# Nanobody recognition of an NfeD-like domain

The target is an NfeD-like C-terminal domain-containing protein from Actinomycetes, possibly represented here by a single domain.

Target sequence: MSDEAVIGCVGVLVIGTRGAAGPGEVLVRVRGGSETFLAWSPEPLPAGATVLVIESRGTRQVDVSAWHDPVDL

The site combines strands and loops, mixing nonpolar side chains with a charged arginine and glutamate. The binder is a nanobody (VHH) of 119 residues, numbered sequentially rather than by an antibody convention.

Starting design: EVKLVESGGGLVQPGGSLRLSCAASGFTLSDSWLGWYRQTPGKQRDLVADIMNSGLLYYGDSVKGRFTISRDNTKNTVYLQMNSLKPEDTAVYYCARDEPTVRGRELYWGQGTQVTVSS

Predicted starting complex, target first:
């Protein structure tokens, strides 16, 4: 059962992702609060990165992509 | 000083069970994970199961419902209980963790333990 409500939400990685080698952990602002999900991304993303949830795999797993604030990095 | 030592592998018949152990020492983990991977000859290591510091669990589709990962904090050990074993589960099983290095974060592996499921 996929979680449609989480798609498009912003979160912060608590544990960085491992690309194809494994998930990380993301804290997502959703449903008026914060919830934790397993996060997958095509490339490794570090802990502390702000991410956008682009898809739900269900079972509290999401696909994320990097989300950059308009700041110099 | 970080050490991961896998044990519990062996030869088992289809339908049997094994419990793998990963004894960890020499590190302090906060906001990290510990997991099990497996590798068959000629293939890449595949993630089998993860346990996050938050308690979130991940299982690969081929093992979901048959394998259970757990942690015993008093022994600094992570377990993989493998039930209903199939010939396809034959592999070297490695435990792994995320290790910070000067170049960022890298996976650290134990030595591996052989699991063979055959008649």
């Amino acid at each position: 059962m996929s979680d449609e409500a989480v798609i498009g939400c912003v979160g912060v990685l608590v544990i960085g992702t491992r690309g194809a080698a494994g998930p990380g952990e993301v804290l997502v602002r959703v449903r008026g609060g914060s919830e934790t999900f397993l996060a997958w991304s095509p490339e490794p993303l570090p802990a502390g990165a702000t991410v956008l949830v682009i898809e739900s795999r269900g079972t509290r797993q999401v696909d994320v992509s990097a989300w950059h604030d308009p700041v110099d990095l | 000083e970080v050490k991961l030592v896998e044990s519990g592998g062996g030869l088992v018949q289809p339908g049997g069970s094994l419990r793998l152990s990963c004894a960890a020492s020499g590190f302090t983990l906060s906001d990290s994970w510990l997991g099990w991977y497996r590798q068959t000859p000629g293939k890449q290591r595949d993630l089998v199961a993860d346990i996050m510091n938050s308690g979130l669990l991940y299982y690969g589709d081929s093992v979901k419902g048959r394998f259970t990962i757990s942690r015993d904090n008093t022994k600094n050990t992570v377990y993989l209980q493998m039930n209903s074993l199939k010939p396809e589960d034959t592999a070297v099983y490695y435990c792994a963790r995320d290790e910070p290095t000067v170049r960022g974060r890298e996976l650290y592996w134990g030595q591996g333990t052989q699991v063979t499921v055959s008649s």

At the outset, binder D50 forms a salt bridge with target R18, while M52, L56 and Y58, also in the binder's CDR2 loop, lie against the target's strands. Each candidate is made from and compared with the parent, the best design so far. All structures and binding outcomes described here are computed, not measured.

## S32M

From what the model says, S32M likely diminishes binding greatly. The parent's serine, in CDR1, only grazes target I15, and with methionine the binder has no reliable placement. The longer side chain may lack room, though so faint a contact explains little.

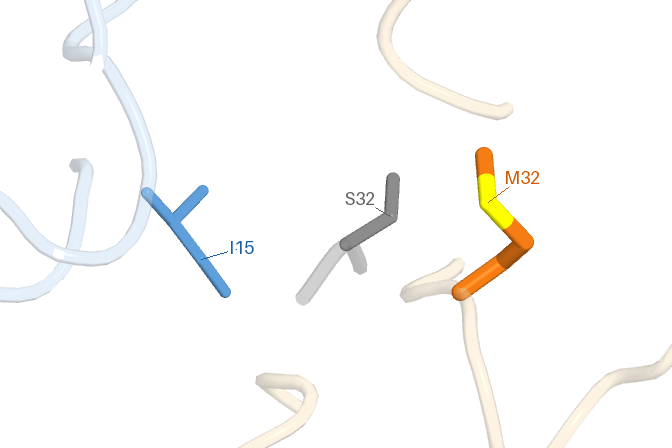
S32M on the parent's pose near target I15, with the old side chain gray, the new one orange and target residues blue. Here and below, any dashes link polar atoms that lie close in one sampled model; the discussion ignores those that don't recur across predictions.

## L56D

With L56D, the binder is predicted to be far looser than the parent. The CDR2 leucine rests on target T36, F37 and L38, whereas the aspartate candidate finds no convincing pose. Burying a charge against this largely nonpolar strand probably costs hydration without offering a partner in return.

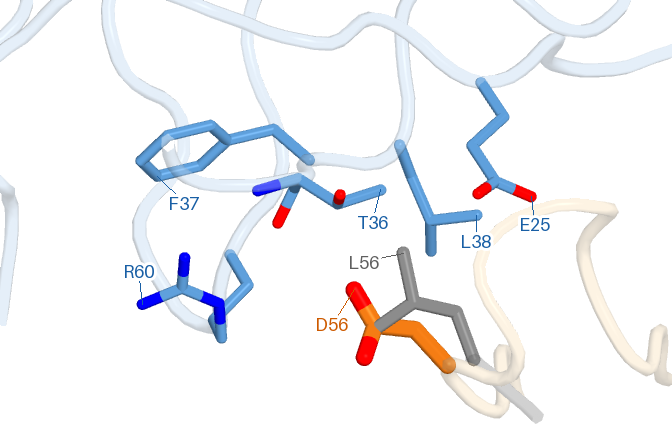
L56D on the parent's pose, beside target T36, F37 and L38.

## D50E

Variant D50E behaves in the model as a weaker binder than the parent. Glutamate keeps the charge that pairs this CDR2 position with target R18, yet the binder's placement becomes uncertain. The salt bridge seems to depend on reach as well as charge.

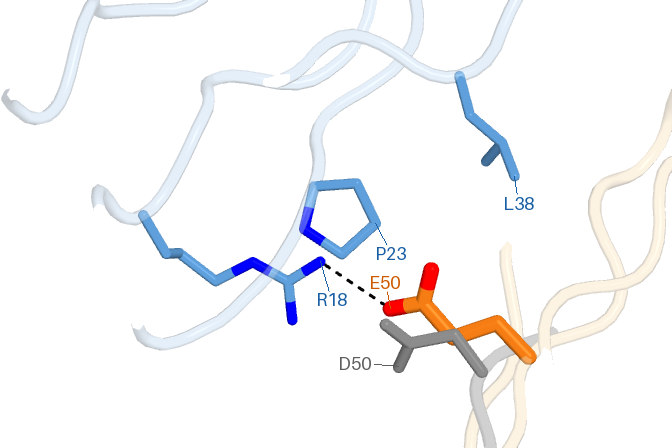
D50E with target R18, P23 and L38.

## P100F

The model indicates that P100F likely enhances binding. The CDR3 proline makes no lasting contact, but phenylalanine lies against target P44 and P46, and its backbone hydrogen-bonds to that of target A47. Replacing proline frees a backbone amide and here adds a nonpolar ring, and either could help.

Elsewhere, binder S54 gains a backbone hydrogen bond to target E25 and contact with target T36, and binder D98 meets target R18. Binder Y37 loses its hydrogen bond to target A21, and binder Y58 leaves target Q61. P100F is carried forward.

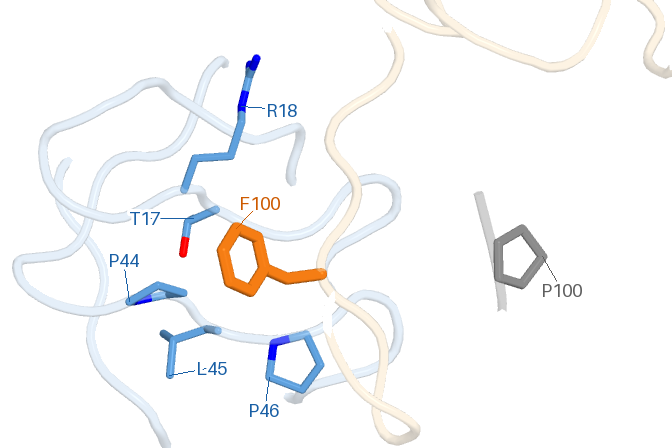
P100F near target R18, P44 and P46, with the old binder laid onto the new pose.

## Y58N and V102A

With Y58N and V102A together, predicted binding is far looser than the parent's. Binder Y58 covers target P23, L38 and W40, while V102 in CDR3 only brushes target P46 and A47. No dependable pose remains once both shrink. Loss of the ring is a plausible cause, but this pair does not separate the edits.

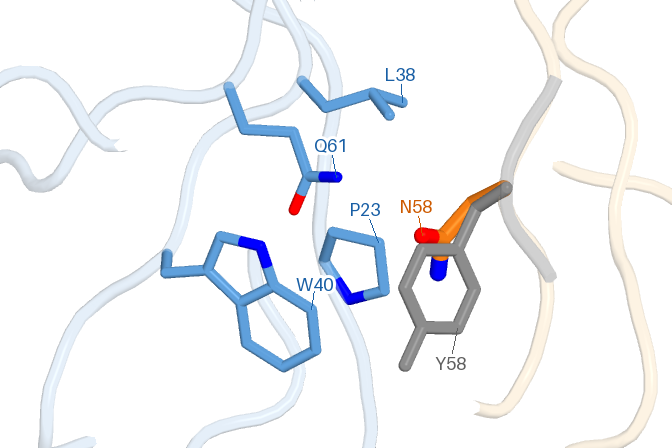
Y58N on the parent's pose, with target P23, L38, W40 and Q61.

## Y58F

Variant Y58F is modelled as a severely compromised binder. Phenylalanine retains the ring that meets target P23, L38 and W40 in the parent, yet the candidate cannot be placed with confidence. The missing hydroxyl has no identified hydrogen bond to the target, so the contacts leave this result unexplained.

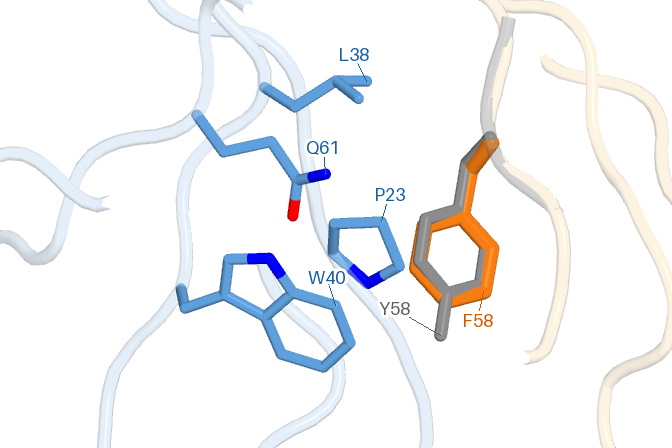
Y58F on the parent's pose, with target P23, L38, W40 and Q61.

## W33M and F100V

According to the model, W33M with F100V likely strengthens binding. In CDR1, methionine keeps the tryptophan's contacts with target I15 and R18. In CDR3, valine trades target P44 for G16 while keeping P46 and the backbone bond to A47. Binder S54 loses touch with target T36.

The smaller side chains may fit together more easily, but neither edit can take the credit alone. Both are carried forward.

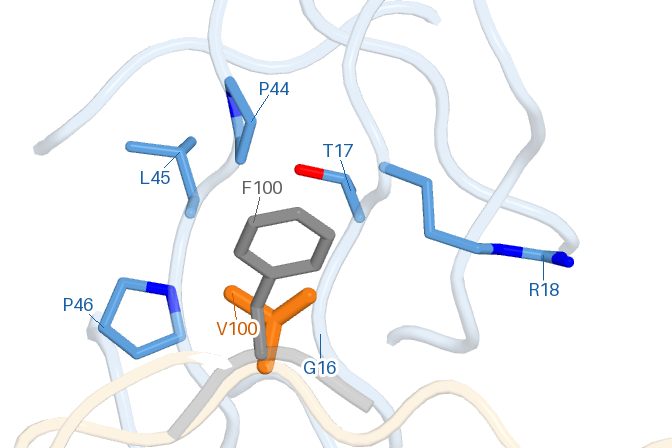
F100V with target G16, R18, P44 and P46.

## V100W

V100W gives a binder predicted to be tighter than the parent. Tryptophan exchanges valine's contacts with target G16 and P46 for target R18 and P44, preserving the backbone bond to target A47. A broad indole suits both arginine and proline surfaces, which may explain the gain. This candidate becomes the parent.

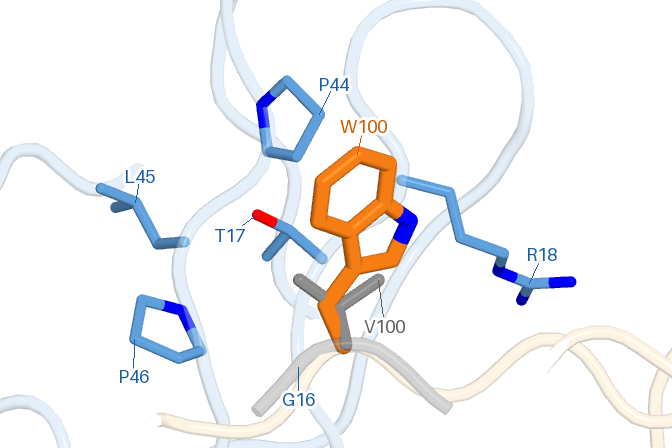
V100W with target G16, R18, P44 and P46.

## N53L

Variant N53L behaves computationally as a much poorer binder. The CDR2 asparagine touches target I15 and makes a backbone hydrogen bond to target E25, while leucine leaves the pose unresolved. Asparagine readily adopts turn conformations that leucine disfavors, so the edit may distort the loop.

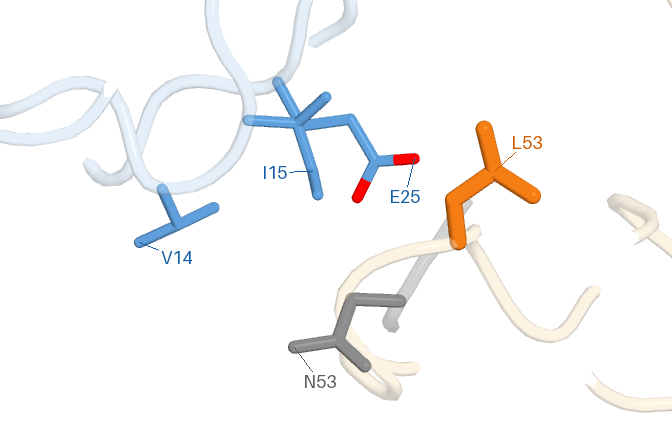
N53L with target V14, I15 and E25.

## L56F

By the model's account, L56F likely weakens binding sharply. Leucine's fit against target T36, F37 and L38 gives way to an uncertain pose. Since aspartate also fares badly here, the position appears to need leucine's size and shape as well as its nonpolar character.

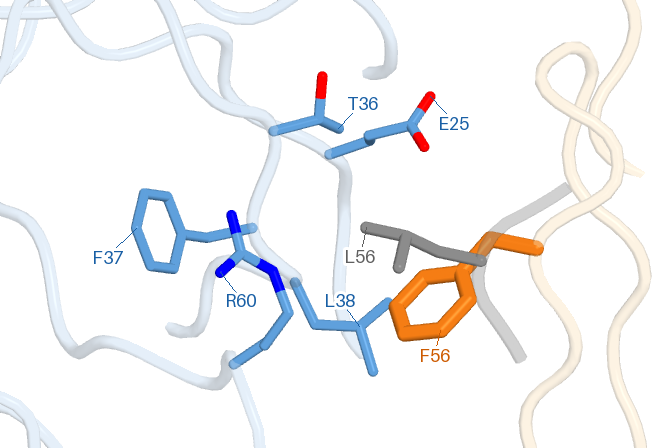
L56F with target T36, F37 and L38.

## M52H and Y58W

With M52H and Y58W, the binder is expected to be far looser than the parent. Binder M52 nestles among target I15, P23, G24, E25 and L38, and binder Y58 spans target P23, L38, W40 and Q61. The candidate has no trustworthy pose. A rigid, polar histidine or a bulkier tryptophan could each disturb this shared surface.

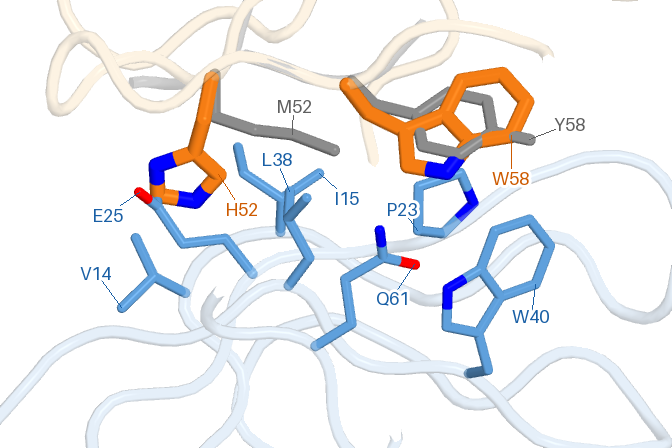
M52H and Y58W on the parent's pose, with target I15, P23, E25, L38 and W40.

## Y58N

Variant Y58N, now a single edit, is predicted to be a greatly weakened binder. Without the ring against target P23, L38, W40 and Q61, no settled pose emerges. Asparagine is probably too small and polar for this patch, and in this parent the loss requires no edit at binder V102.

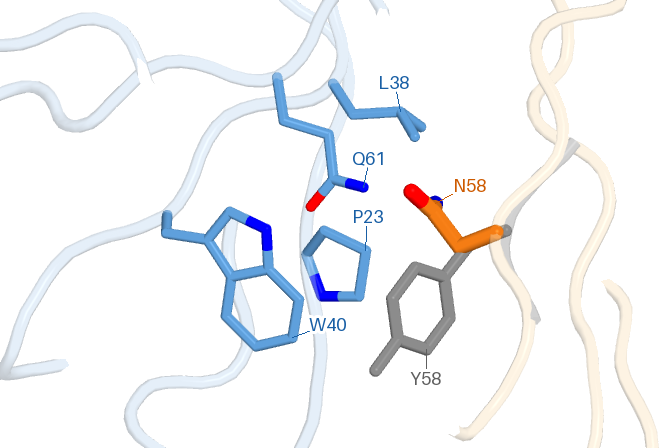
Y58N on the parent's pose, beside target P23, L38, W40 and Q61.

## E99L and V102Y

The model suggests that E99L with V102Y diminishes binding greatly. In the parent's CDR3, E99 skims target I15 and V102 rests on target P46. The candidate docks differently: L99 lightly touches target L38 and Q61, while Y102 meets target A20, W40 and S41 and hydrogen-bonds to the S41 backbone. These contacts belong to another arrangement, which apparently does not make up for the one lost. Either edit could be responsible.

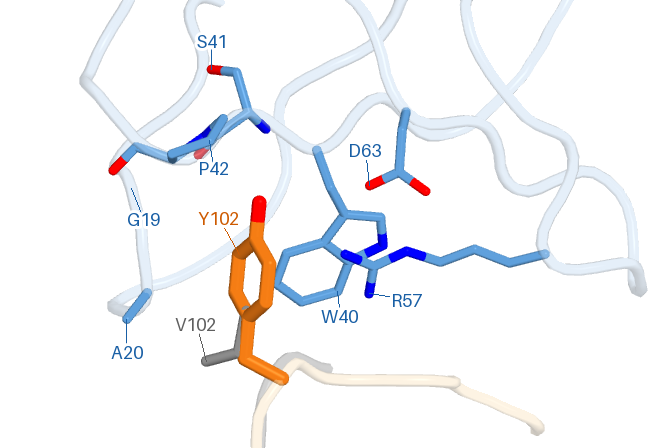
V102Y near target A20, W40 and S41, with the old binder laid onto the new pose.

## M33W

M33W leaves the binder far looser than the parent in the prediction. Methionine contacts target I15, and restoring tryptophan yields no reliable pose. Yet W33 is accommodated when binder position 100 holds proline or phenylalanine. Because W33 and W100 each reach target R18 in separate designs, the two indoles may crowd one another when combined.

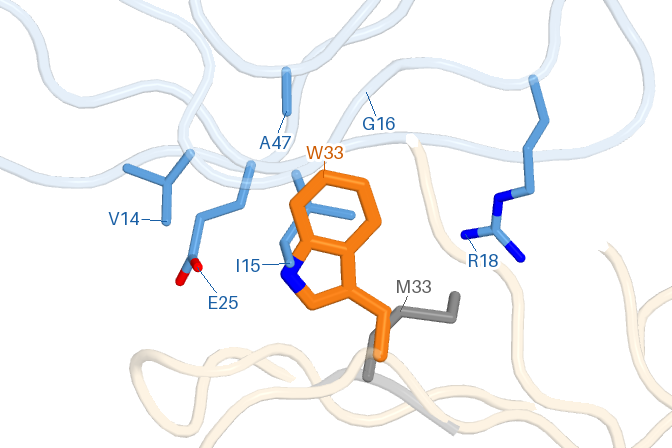
M33W on the parent's pose, with target I15, G16 and R18.

## Y58F and W100P

The variant carrying Y58F and W100P behaves in the model as a much weaker binder. F58 keeps target P23 and W40 but loses L38 and Q61. P100 gives up target R18 and P44 and the backbone bond to A47. Binder D98 and V102 also lose target R18 and P46, respectively, although binder L56 gains target R60. The release of CDR3 is a plausible cause, but Y58F alone harms an earlier parent and may contribute.

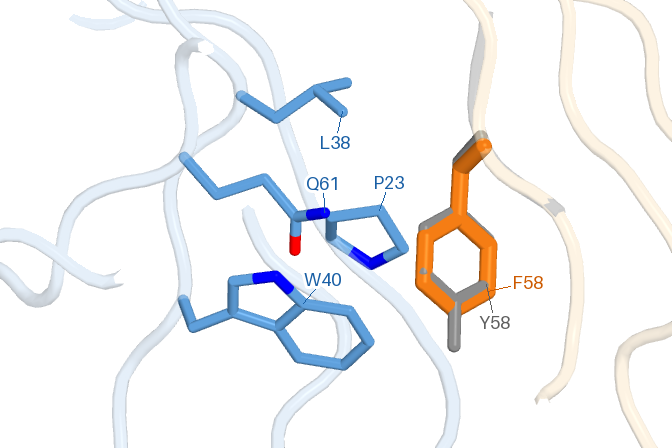
Y58F with target P23, L38, W40 and Q61.

## D98N

From what the model says, D98N likely reduces binding by a wide margin. The CDR3 aspartate lies against target R18, and its neutral counterpart leaves the binder without a clear placement. The two side chains are similar in size, so the negative charge may matter, although no salt bridge is identified here.

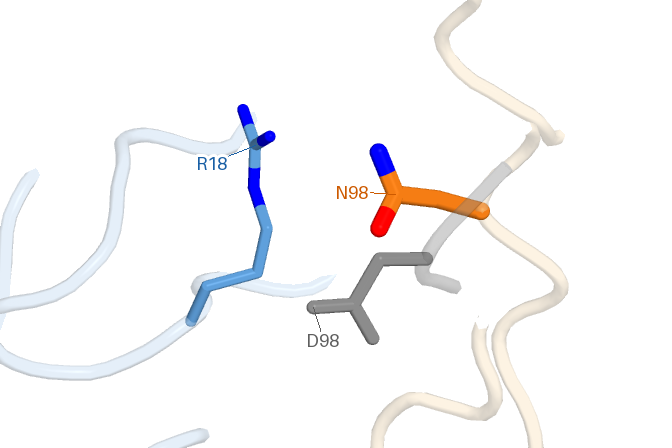
D98N on the parent's pose, beside target R18.

## The resulting design

The best design is the candidate produced by V100W, which differs from the start by W33M and P100W. It is predicted to bind far better than the start, with moderate confidence in the modelled interface.

Final design: EVKLVESGGGLVQPGGSLRLSCAASGFTLSDSMLGWYRQTPGKQRDLVADIMNSGLLYYGDSVKGRFTISRDNTKNTVYLQMNSLKPEDTAVYYCARDEWTVRGRELYWGQGTQVTVSS

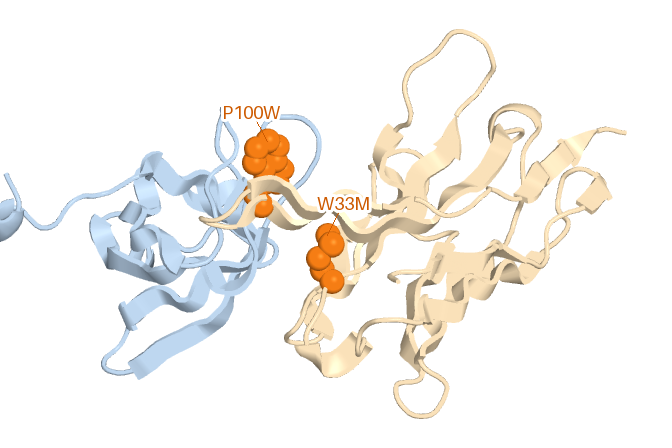
The final complex, with the target pale blue, the binder pale orange and side chains that differ from the start as orange spheres.

## What the target asks of a binder

The predictions favor surrounding target R18 with a hydrogen bond from framework Y37, short acidic side chains at binder positions 50 and 98, and tryptophan at 100, whose backbone also pairs with target A47. Alongside that tryptophan, they prefer flexible methionine at binder position 33. Across the target's strands, the favored CDR2 has nonpolar M52 and L56, polar N53 and S54 bonding to target E25, and specifically tyrosine at 58.

On the binder, the predictions argue against proline at 100, tryptophan at both 33 and 100, aspartate or phenylalanine at 56, and larger nonpolar replacements for S32 or N53. Even conservative edits call for care, since D50E, Y58F and D98N each weaken predicted binding.